Swaps in a minibinder against a TusA family sulfurtransferase

The target is a sulfurtransferase TusA family protein from Methermicoccus shengliensis.

Target sequence: MEFDLELDLGGAACPVPTLKTKVALLQMGRGEVLRVRVTNPRSAETIPRELKEEGELVGWYAEEGSYYIYLRRR

Starting binder sequence: SKKKLKITLEVDGKQIEIDIELDEPPTEKQLKEAANTIASKFEEAVKEITKESLLNLVDAFGQLMEQVSNVTEEMMERVMRHMLRLLSEIASQ

Modelled complex:
């Protein structure tokens, strides 16, 4: 899946990944896609839930201890 | 018994001091007051720093939250949602 911006937030604990993802989304143009890498499964669940007003979850996958979350700026 | 947390953060050359006192286990009232204190300090800090330092502020408060979130998950989520609202307010200015 293609993306316009990427955040690598591996190793970061809540609430840092969610807050940084929000800052990134707010700086992005409508329709741009952000890919976020996290290693905490709780962050992978929290990010799309808490930020659904700013970004639409358009895909995700897990690979080798990482979660990759794709959010499209609304 | 009581647990007292005195935490000093430095962001953008400014020091932010946070004092929290909790019973063991903490009461619901204490958790709400602690969350409000942390969120208030975040709001104060946001007003005094540059937008360029905002991510550094998030990192500093993230480290703080790790120290206090070992208390409860509920407190962590309350503080996080408050910080998320403040970030929205900043973006609308």
């Amino acid at each position: 899946m293609e993306f316009d911006l990427e955040l690598d937030l591996g190793g970061a604990a809540c609430p840092v990944p969610t807050l940084k993802t929000k800052v990134a989304l707010l700086q992005m143009g409508r329709g741009e896609v952000l890919r976020v890498r996290v290693t905490n499964p709780r962050s992978a669940e929290t990010i799309p839930r808490e930020l659904k007003e700013e970004g639409e979850l358009v895909g995700w996958y897990a690979e080798e201890g990482s979660y990759y979350i794709y959010l499209r700026r609304r | 018994s009581k647990k007292k947390l005195k935490i000093t953060l430095e962001v953008d050359g400014k020091q932010i001091e946070i004092d929290i006192e909790l019973d063991e286990p903490p009461t619901e009232k204490q958790l709400k007051e602690a969350a409000n204190t942390i969120a208030s300090k975040f709001e104060e800090a946001v007003k005094e720093i540059t937008k360029e330092s905002l991510l550094n502020l998030v990192d500093a408060f993230g480290q703080l939250m790790e120290q206090v979130s070992n208390v409860t998950e509920e407190m962590m989520e309350r503080v996080m949602r408050h910080m998320l609202r403040l970030l929205s307010e900043i973006a609308s200015q």

Every structure and outcome here is a computed prediction, not a laboratory measurement.

How does binding shift, if at all, with Arg81→Ile? In the starting binder, the initial template, Arg81 of helix 3 forms a salt bridge with target Glu50 and lies near the target's like-charged Arg49.

Prediction: It likely shifts downward. Isoleucine only grazes Glu50, and losing the salt bridge probably outweighs any relief from repulsion.

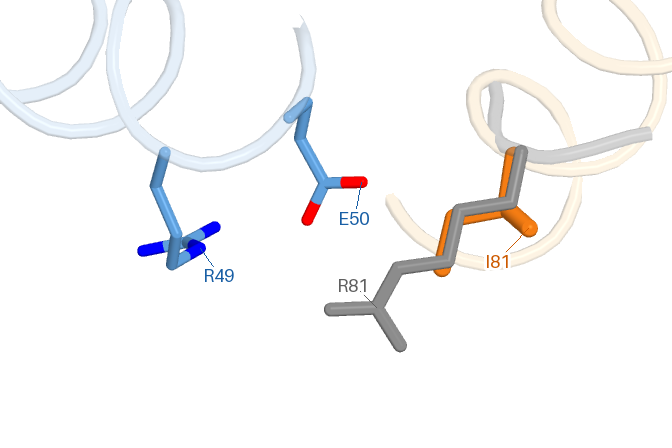
Arg81→Ile beside target Arg49 and Glu50, with the old side chain gray, the new one orange and target residues blue. Each close-up shows one of several predicted models, with close polar atoms joined by dashes; the text counts only contacts that most of the models share.

Would you expect Ser88→Ala to destabilise the complex? Binder Ser88, in helix 3, hydrogen-bonds to target Lys22.

Prediction: Yes, the complex is likely destabilised. Alanine has no hydroxyl and hardly reaches Lys22, suggesting that this lysine needs a polar partner.

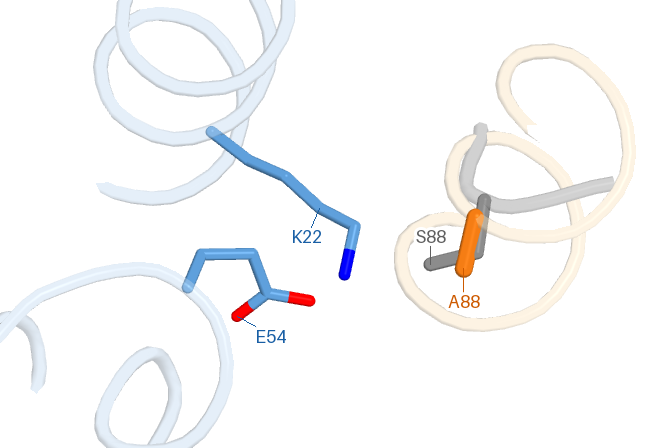
Ser88→Ala beside target Lys22 and Glu54.

Does Arg81→Lys improve complementarity where the binder's arginine pairs with target Glu50?

Prediction: No, modelled binding is about the same, and the template keeps arginine. Lysine preserves the salt bridge, so positive charge seems to matter more than exact shape.

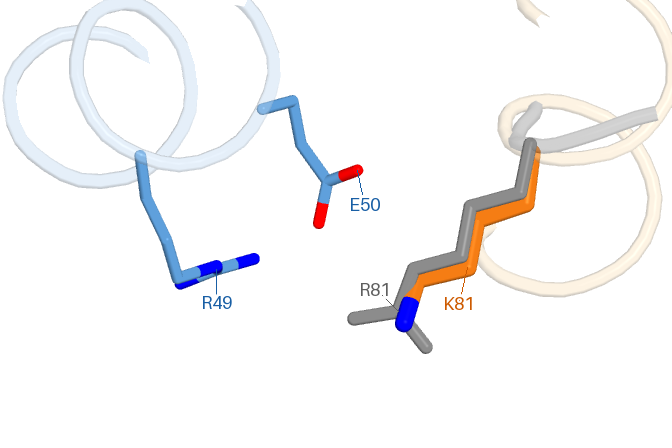
Arg81→Lys beside target Arg49 and Glu50.

How would you rate Ser40→Lys? Binder Ser40, in helix 1, has no lasting contact with the target.

Prediction: Neutral, most likely. Lysine makes none either, which probably explains the result.

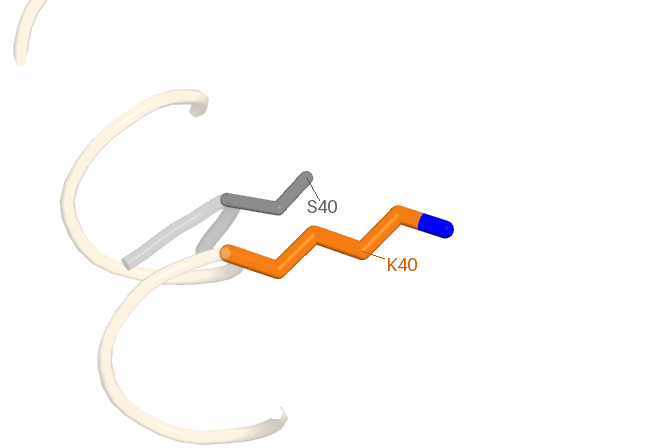
Ser40→Lys, with no target residue near enough to show.

Does Arg81→Gln, replacing the salt-bridge partner of target Glu50, make this a weaker binder?

Prediction: Yes, it is expected to be weaker. Glutamine hydrogen-bonds to Glu50, while binder Met80 loses its contact with that glutamate. A neutral hydrogen bond apparently cannot replace the charge pair that arginine or lysine supplies.

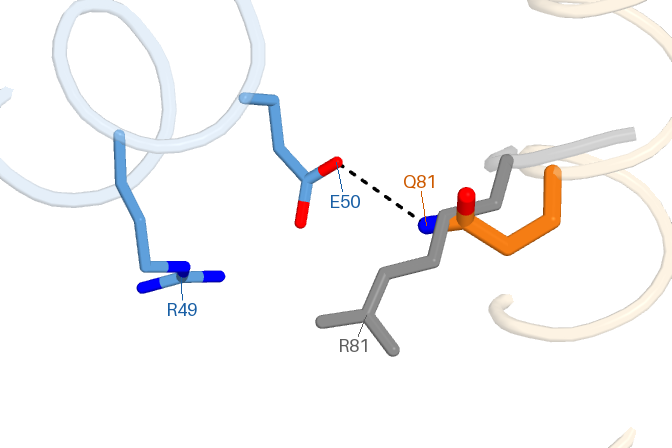
Arg81→Gln beside target Arg49 and Glu50.

What consequence does Met65→Lys/Glu73→Gln have for binding? Binder Met65, in helix 2, rests against target Pro15, and binder Glu73, in helix 3, forms a salt bridge with target Arg42.

Prediction: Computed binding becomes weaker. Lysine leaves Pro15 and just brushes target Cys14, while glutamine touches Arg42 without pairing charges. Either loss could be responsible.

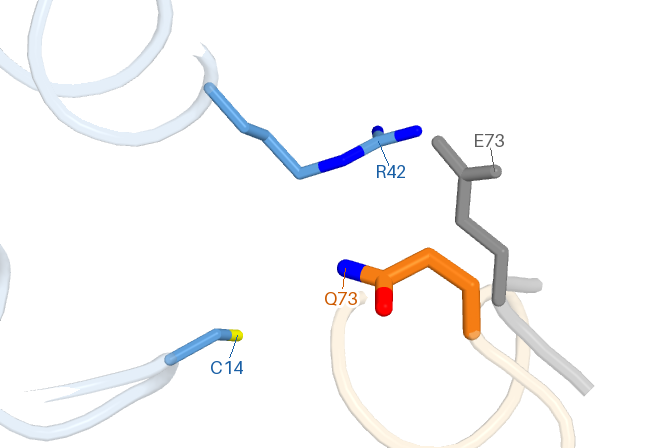
Glu73→Gln with target Cys14 and Arg42.

Which way, if any, does binding shift with Leu55→Met? Binder Leu55, in helix 2, lies against target Lys20 and Val23.

Prediction: It likely shifts upward, and this mutant becomes the template. Methionine keeps both contacts and adds target Ala24, so a longer, flexible chain may fit this helical surface better. Binder Lys51 also gains a backbone hydrogen bond with target Gln27, and binder Val58 reaches Val23.

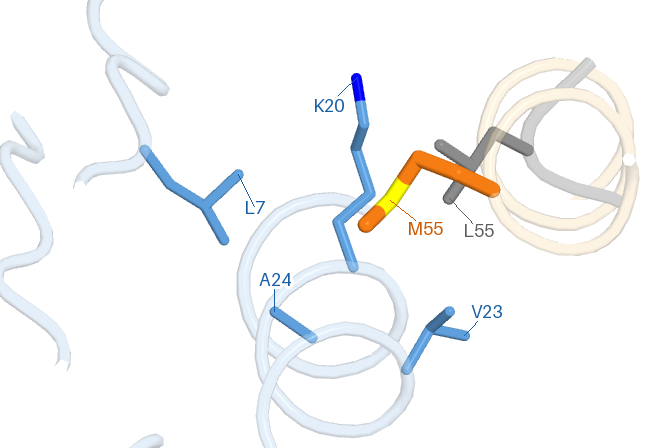
Leu55→Met among target Leu7, Lys20, Val23 and Ala24.

Would you expect Met55→Leu/Glu66→Lys to destabilise the complex? In binder helix 2, Met55 covers target Lys20, Val23 and Ala24, while Glu66 touches target Ala13.

Prediction: Yes, the complex is likely destabilised. Leucine gives up Ala24, the hydrogen bond to target Gln27 disappears, and the new lysine finds no steady partner. Undoing the earlier gain may be explanation enough, so the effect of Glu66→Lys is uncertain.

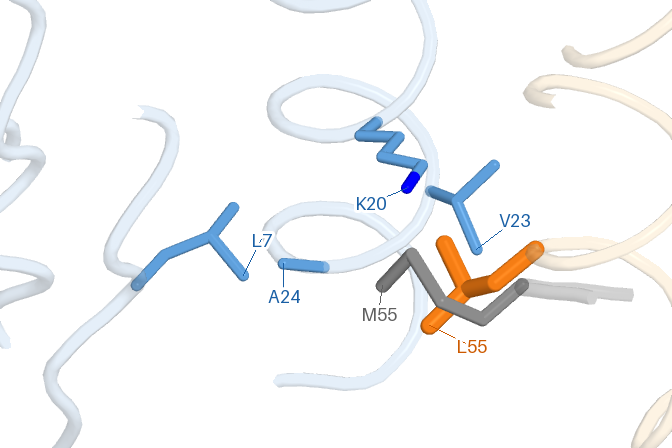
Met55→Leu among target Leu7, Lys20, Val23 and Ala24.

Does Glu43→Leu/Lys51→Pro improve complementarity? Binder Glu43, in helix 1, has no steady target contact, and binder Lys51, in helix 2, shares a backbone hydrogen bond with target Gln27.

Prediction: Yes, modelled binding improves greatly, and both swaps join the template. Proline nestles against Gln27, while the leucine stays off the target. Binder Val58 gains contact with target Val16, and binder Phe61 with target Leu19, though some other contacts lapse. Rigid proline may help seat helix 2, but neither swap can be credited alone.

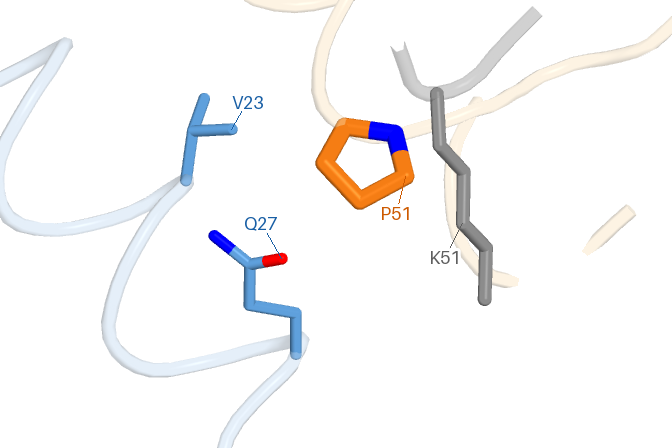
Lys51→Pro near target Val23 and Gln27, with the old binder laid onto the new pose.

How would you rate Val58→Thr/Ser88→Asp? Binder Val58, in helix 2, meets target Val16, Leu19 and Lys20, and binder Ser88 hydrogen-bonds to target Lys22.

Prediction: Neutral, most likely, so the template stands. Threonine retains only Leu19. Aspartate forms a salt bridge with Lys22 but sits near the target's negative Glu54, so gains and losses may cancel.

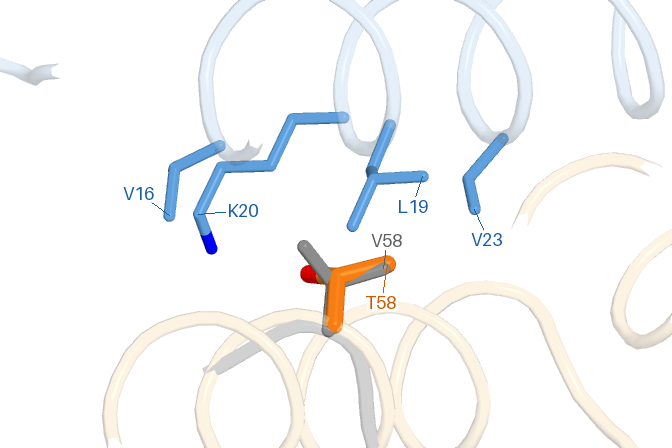
Val58→Thr among target Val16, Leu19, Lys20 and Val23.

Does Leu84→Ser make this a weaker binder? Binder Leu84, in helix 3, presses against target Thr18, Leu19 and Lys22.

Prediction: No, expected binding is about the same, and leucine stays. Serine hydrogen-bonds to Lys22, while binder Met80 reaches Leu19 and binder Met83 reaches target Pro15. These contacts may make up for the lost bulk.

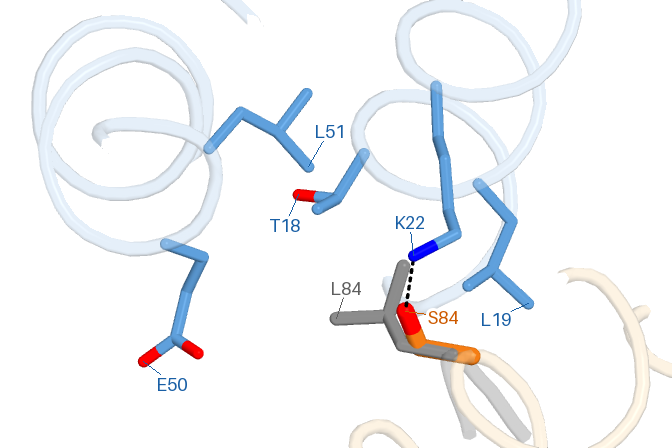
Leu84→Ser among target Thr18, Leu19, Lys22, Glu50 and Leu51.

What does Met80→Ala/Ser88→Ala do to binding? Binder Met80, in helix 3, spans target Pro15, Thr18, Thr46 and Glu50, and binder Ser88 hydrogen-bonds to target Lys22.

Prediction: Computed binding becomes much weaker. Binder Ala80 retains only Pro15, and the bond to Lys22 is gone. Ser88→Ala alone costs less in the starting binder, which suggests that emptying the space methionine fills adds to the damage.

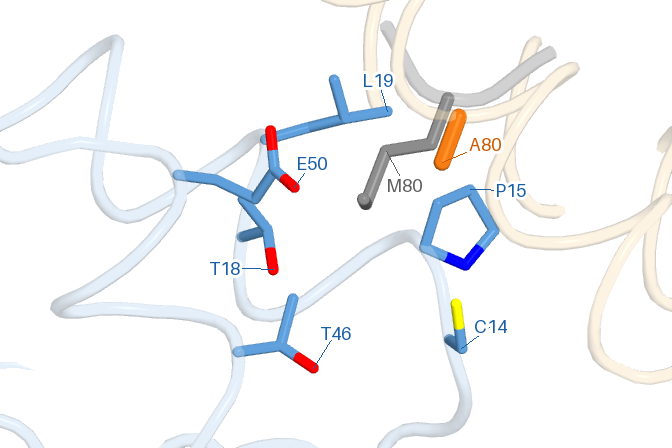
Met80→Ala among target Cys14, Pro15, Thr18, Leu19, Thr46 and Glu50.

How does binding shift, if at all, with Lys41→Ala/Pro51→Phe? Binder Lys41, in helix 1, has no regular target partner, and binder Pro51 touches target Gln27.

Prediction: It likely doesn't shift, and neither swap is kept. Alanine stays off the target, while phenylalanine covers target Val23 and Ala24 as well as Gln27. The broader contact brings no evident benefit.

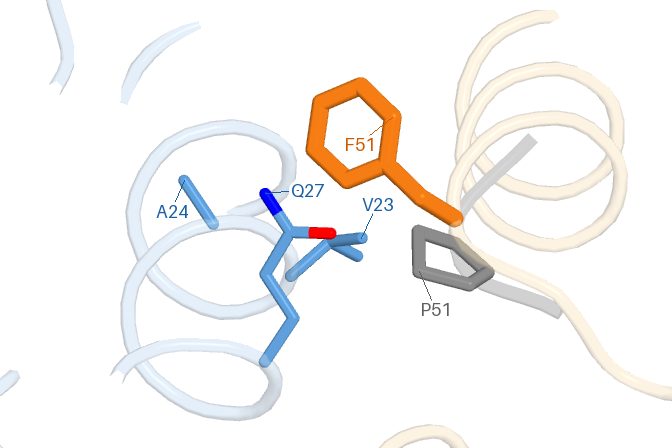
Pro51→Phe beside target Val23, Ala24 and Gln27.

Would you expect Ala91→Val to destabilise the complex? Binder Ala91, late in helix 3, just grazes target Leu26.

Prediction: No, stability likely stays the same, and alanine remains. Valine makes fuller contact with Leu26, but this spot may be too peripheral to matter.

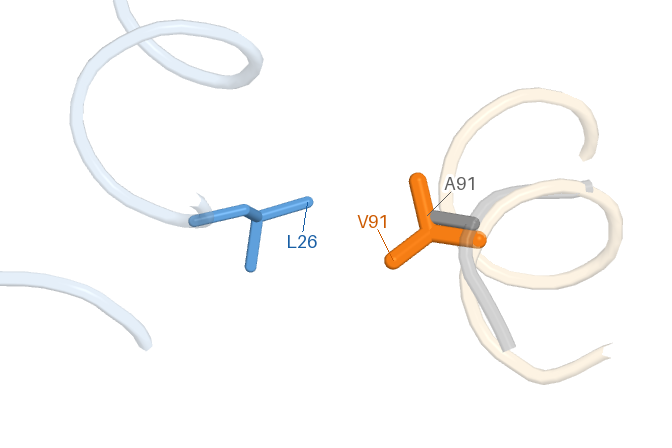
Ala91→Val beside target Leu26.

Does Asp59→Glu/Met76→Tyr improve complementarity? Binder Asp59, in helix 2, forms a salt bridge with target Lys20, and binder Met76, in helix 3, lies against target loop residue Cys14.

Prediction: No, modelled binding worsens sharply. The mutant cannot be placed reliably on the target, so its contacts are unknown. Tyrosine might crowd the loop, or the longer glutamate might misalign the salt bridge.

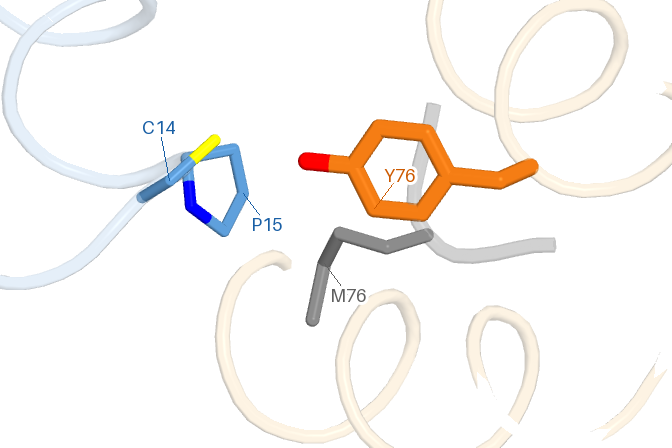
Met76→Tyr beside target Cys14 and Pro15.

How would you rate Pro51→Leu/Phe61→Leu? In binder helix 2, Pro51 meets target Gln27 and Phe61 meets target Leu19.

Prediction: Neutral, most likely, leaving the template as it is. Both contacts survive, and binder Leu51 adds target Val23. Each position seems to accept another nonpolar side chain.

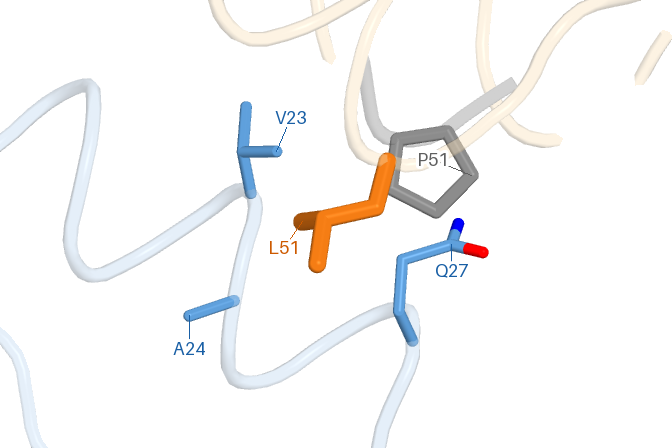
Pro51→Leu beside target Val23, Ala24 and Gln27.

Does Glu10→Val/Pro51→Phe weaken the binder's hold? Binder Glu10, in strand 1, makes no lasting target contact, while binder Pro51 rests on target Gln27.

Prediction: No, expected binding is essentially unchanged, and the template stands. Valine stays off the interface, and phenylalanine again reaches target Val23, Ala24 and Gln27. Proline's particular backbone shape therefore seems dispensable here.

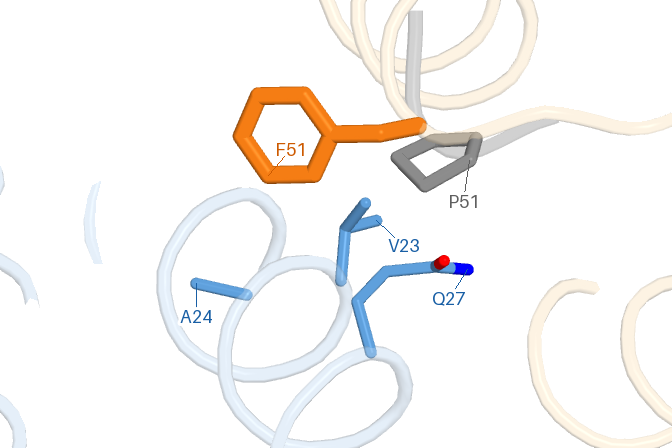
Pro51→Phe with target Val23, Ala24 and Gln27.

What consequence does Glu48→Arg have for binding? Glu48 sits in a binder loop without a steady target partner.

Prediction: Essentially none is expected, and glutamate stays. Arginine finds no partner either, so the reversed charge is probably too remote to count.

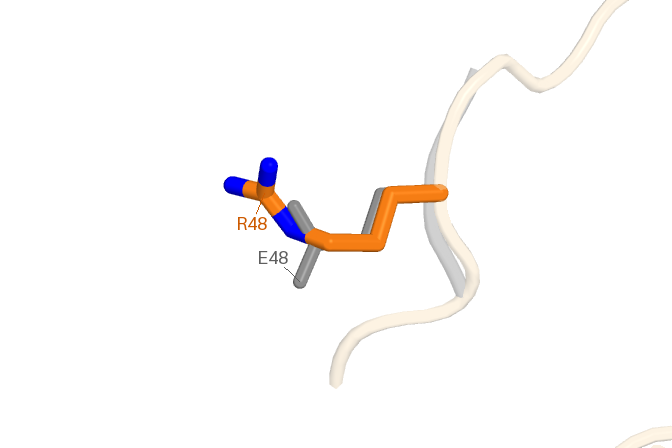
Glu48→Arg, with no target residue near enough to show.

Which way, if any, does binding shift with Leu54→Met/Met55→Phe? In binder helix 2, Leu54 touches target Val23, and Met55 now lies against target Lys20 and Val23.

Prediction: It likely shifts far downward. Binder Met54 keeps Val23, but phenylalanine loses it and scarcely reaches Lys20. The rigid ring may fit poorly where leucine and methionine can settle, although the swaps are not tested separately.

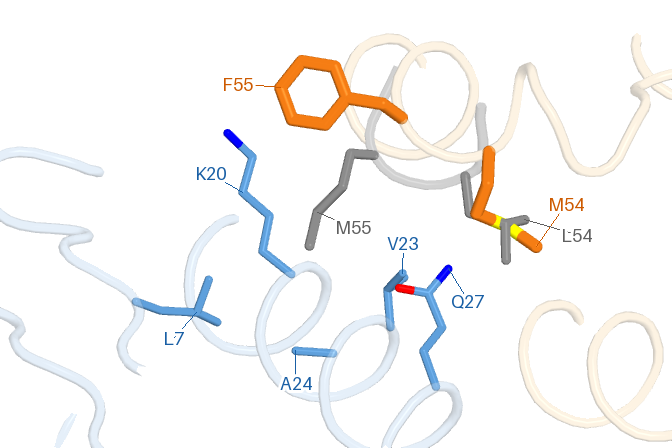
Leu54→Met/Met55→Phe among target Leu7, Lys20, Val23, Ala24 and Gln27.

The best design carries Glu43→Leu/Lys51→Pro/Leu55→Met. It is predicted to bind far better than the starting binder, with a confidently modelled interface.

Final sequence: SKKKLKITLEVDGKQIEIDIELDEPPTEKQLKEAANTIASKFLEAVKEITPESLMNLVDAFGQLMEQVSNVTEEMMERVMRHMLRLLSEIASQ

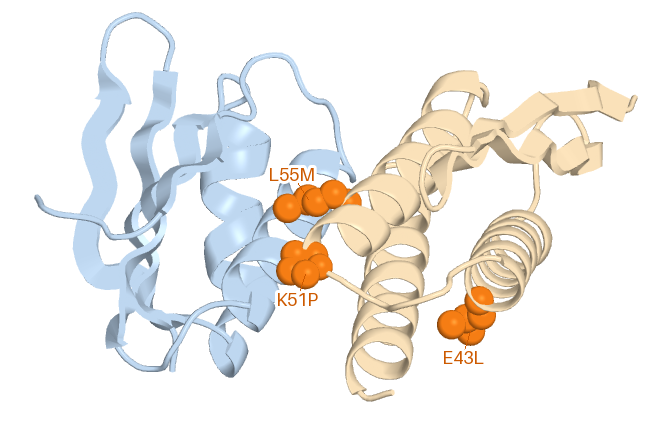
The final complex, with the target pale blue, the binder pale orange and side chains that differ from the start as orange spheres.

The predictions favor two binder helices laying nonpolar side chains over target Pro15, Leu19, Val23 and their neighbours. Binder Leu54, Met55, Val58, Phe61 and Met65 supply one face, and Met76, Met80, Met83, Leu84 and Leu87 the other. Methionine is preferred at binder position 55. Proline at 51 is favored together with leucine at 43, and leucine or phenylalanine at 51 appears to serve equally well. Position 84 tolerates serine.

Around this core, the predictions favor a positive charge at binder position 81 for target Glu50 and a hydrogen-bond acceptor at 88 for target Lys22. The best design also keeps binder Asp59 paired with target Lys20, and binder Glu73 with target Arg42. They disfavor uncharged residues at 81 and alanine at 88. On the evidence of paired swaps only, they also disfavor Met65→Lys/Glu73→Gln and, strongly, Met80→Ala/Ser88→Ala, Asp59→Glu/Met76→Tyr and Leu54→Met/Met55→Phe, each of which replaces a methionine at the interface.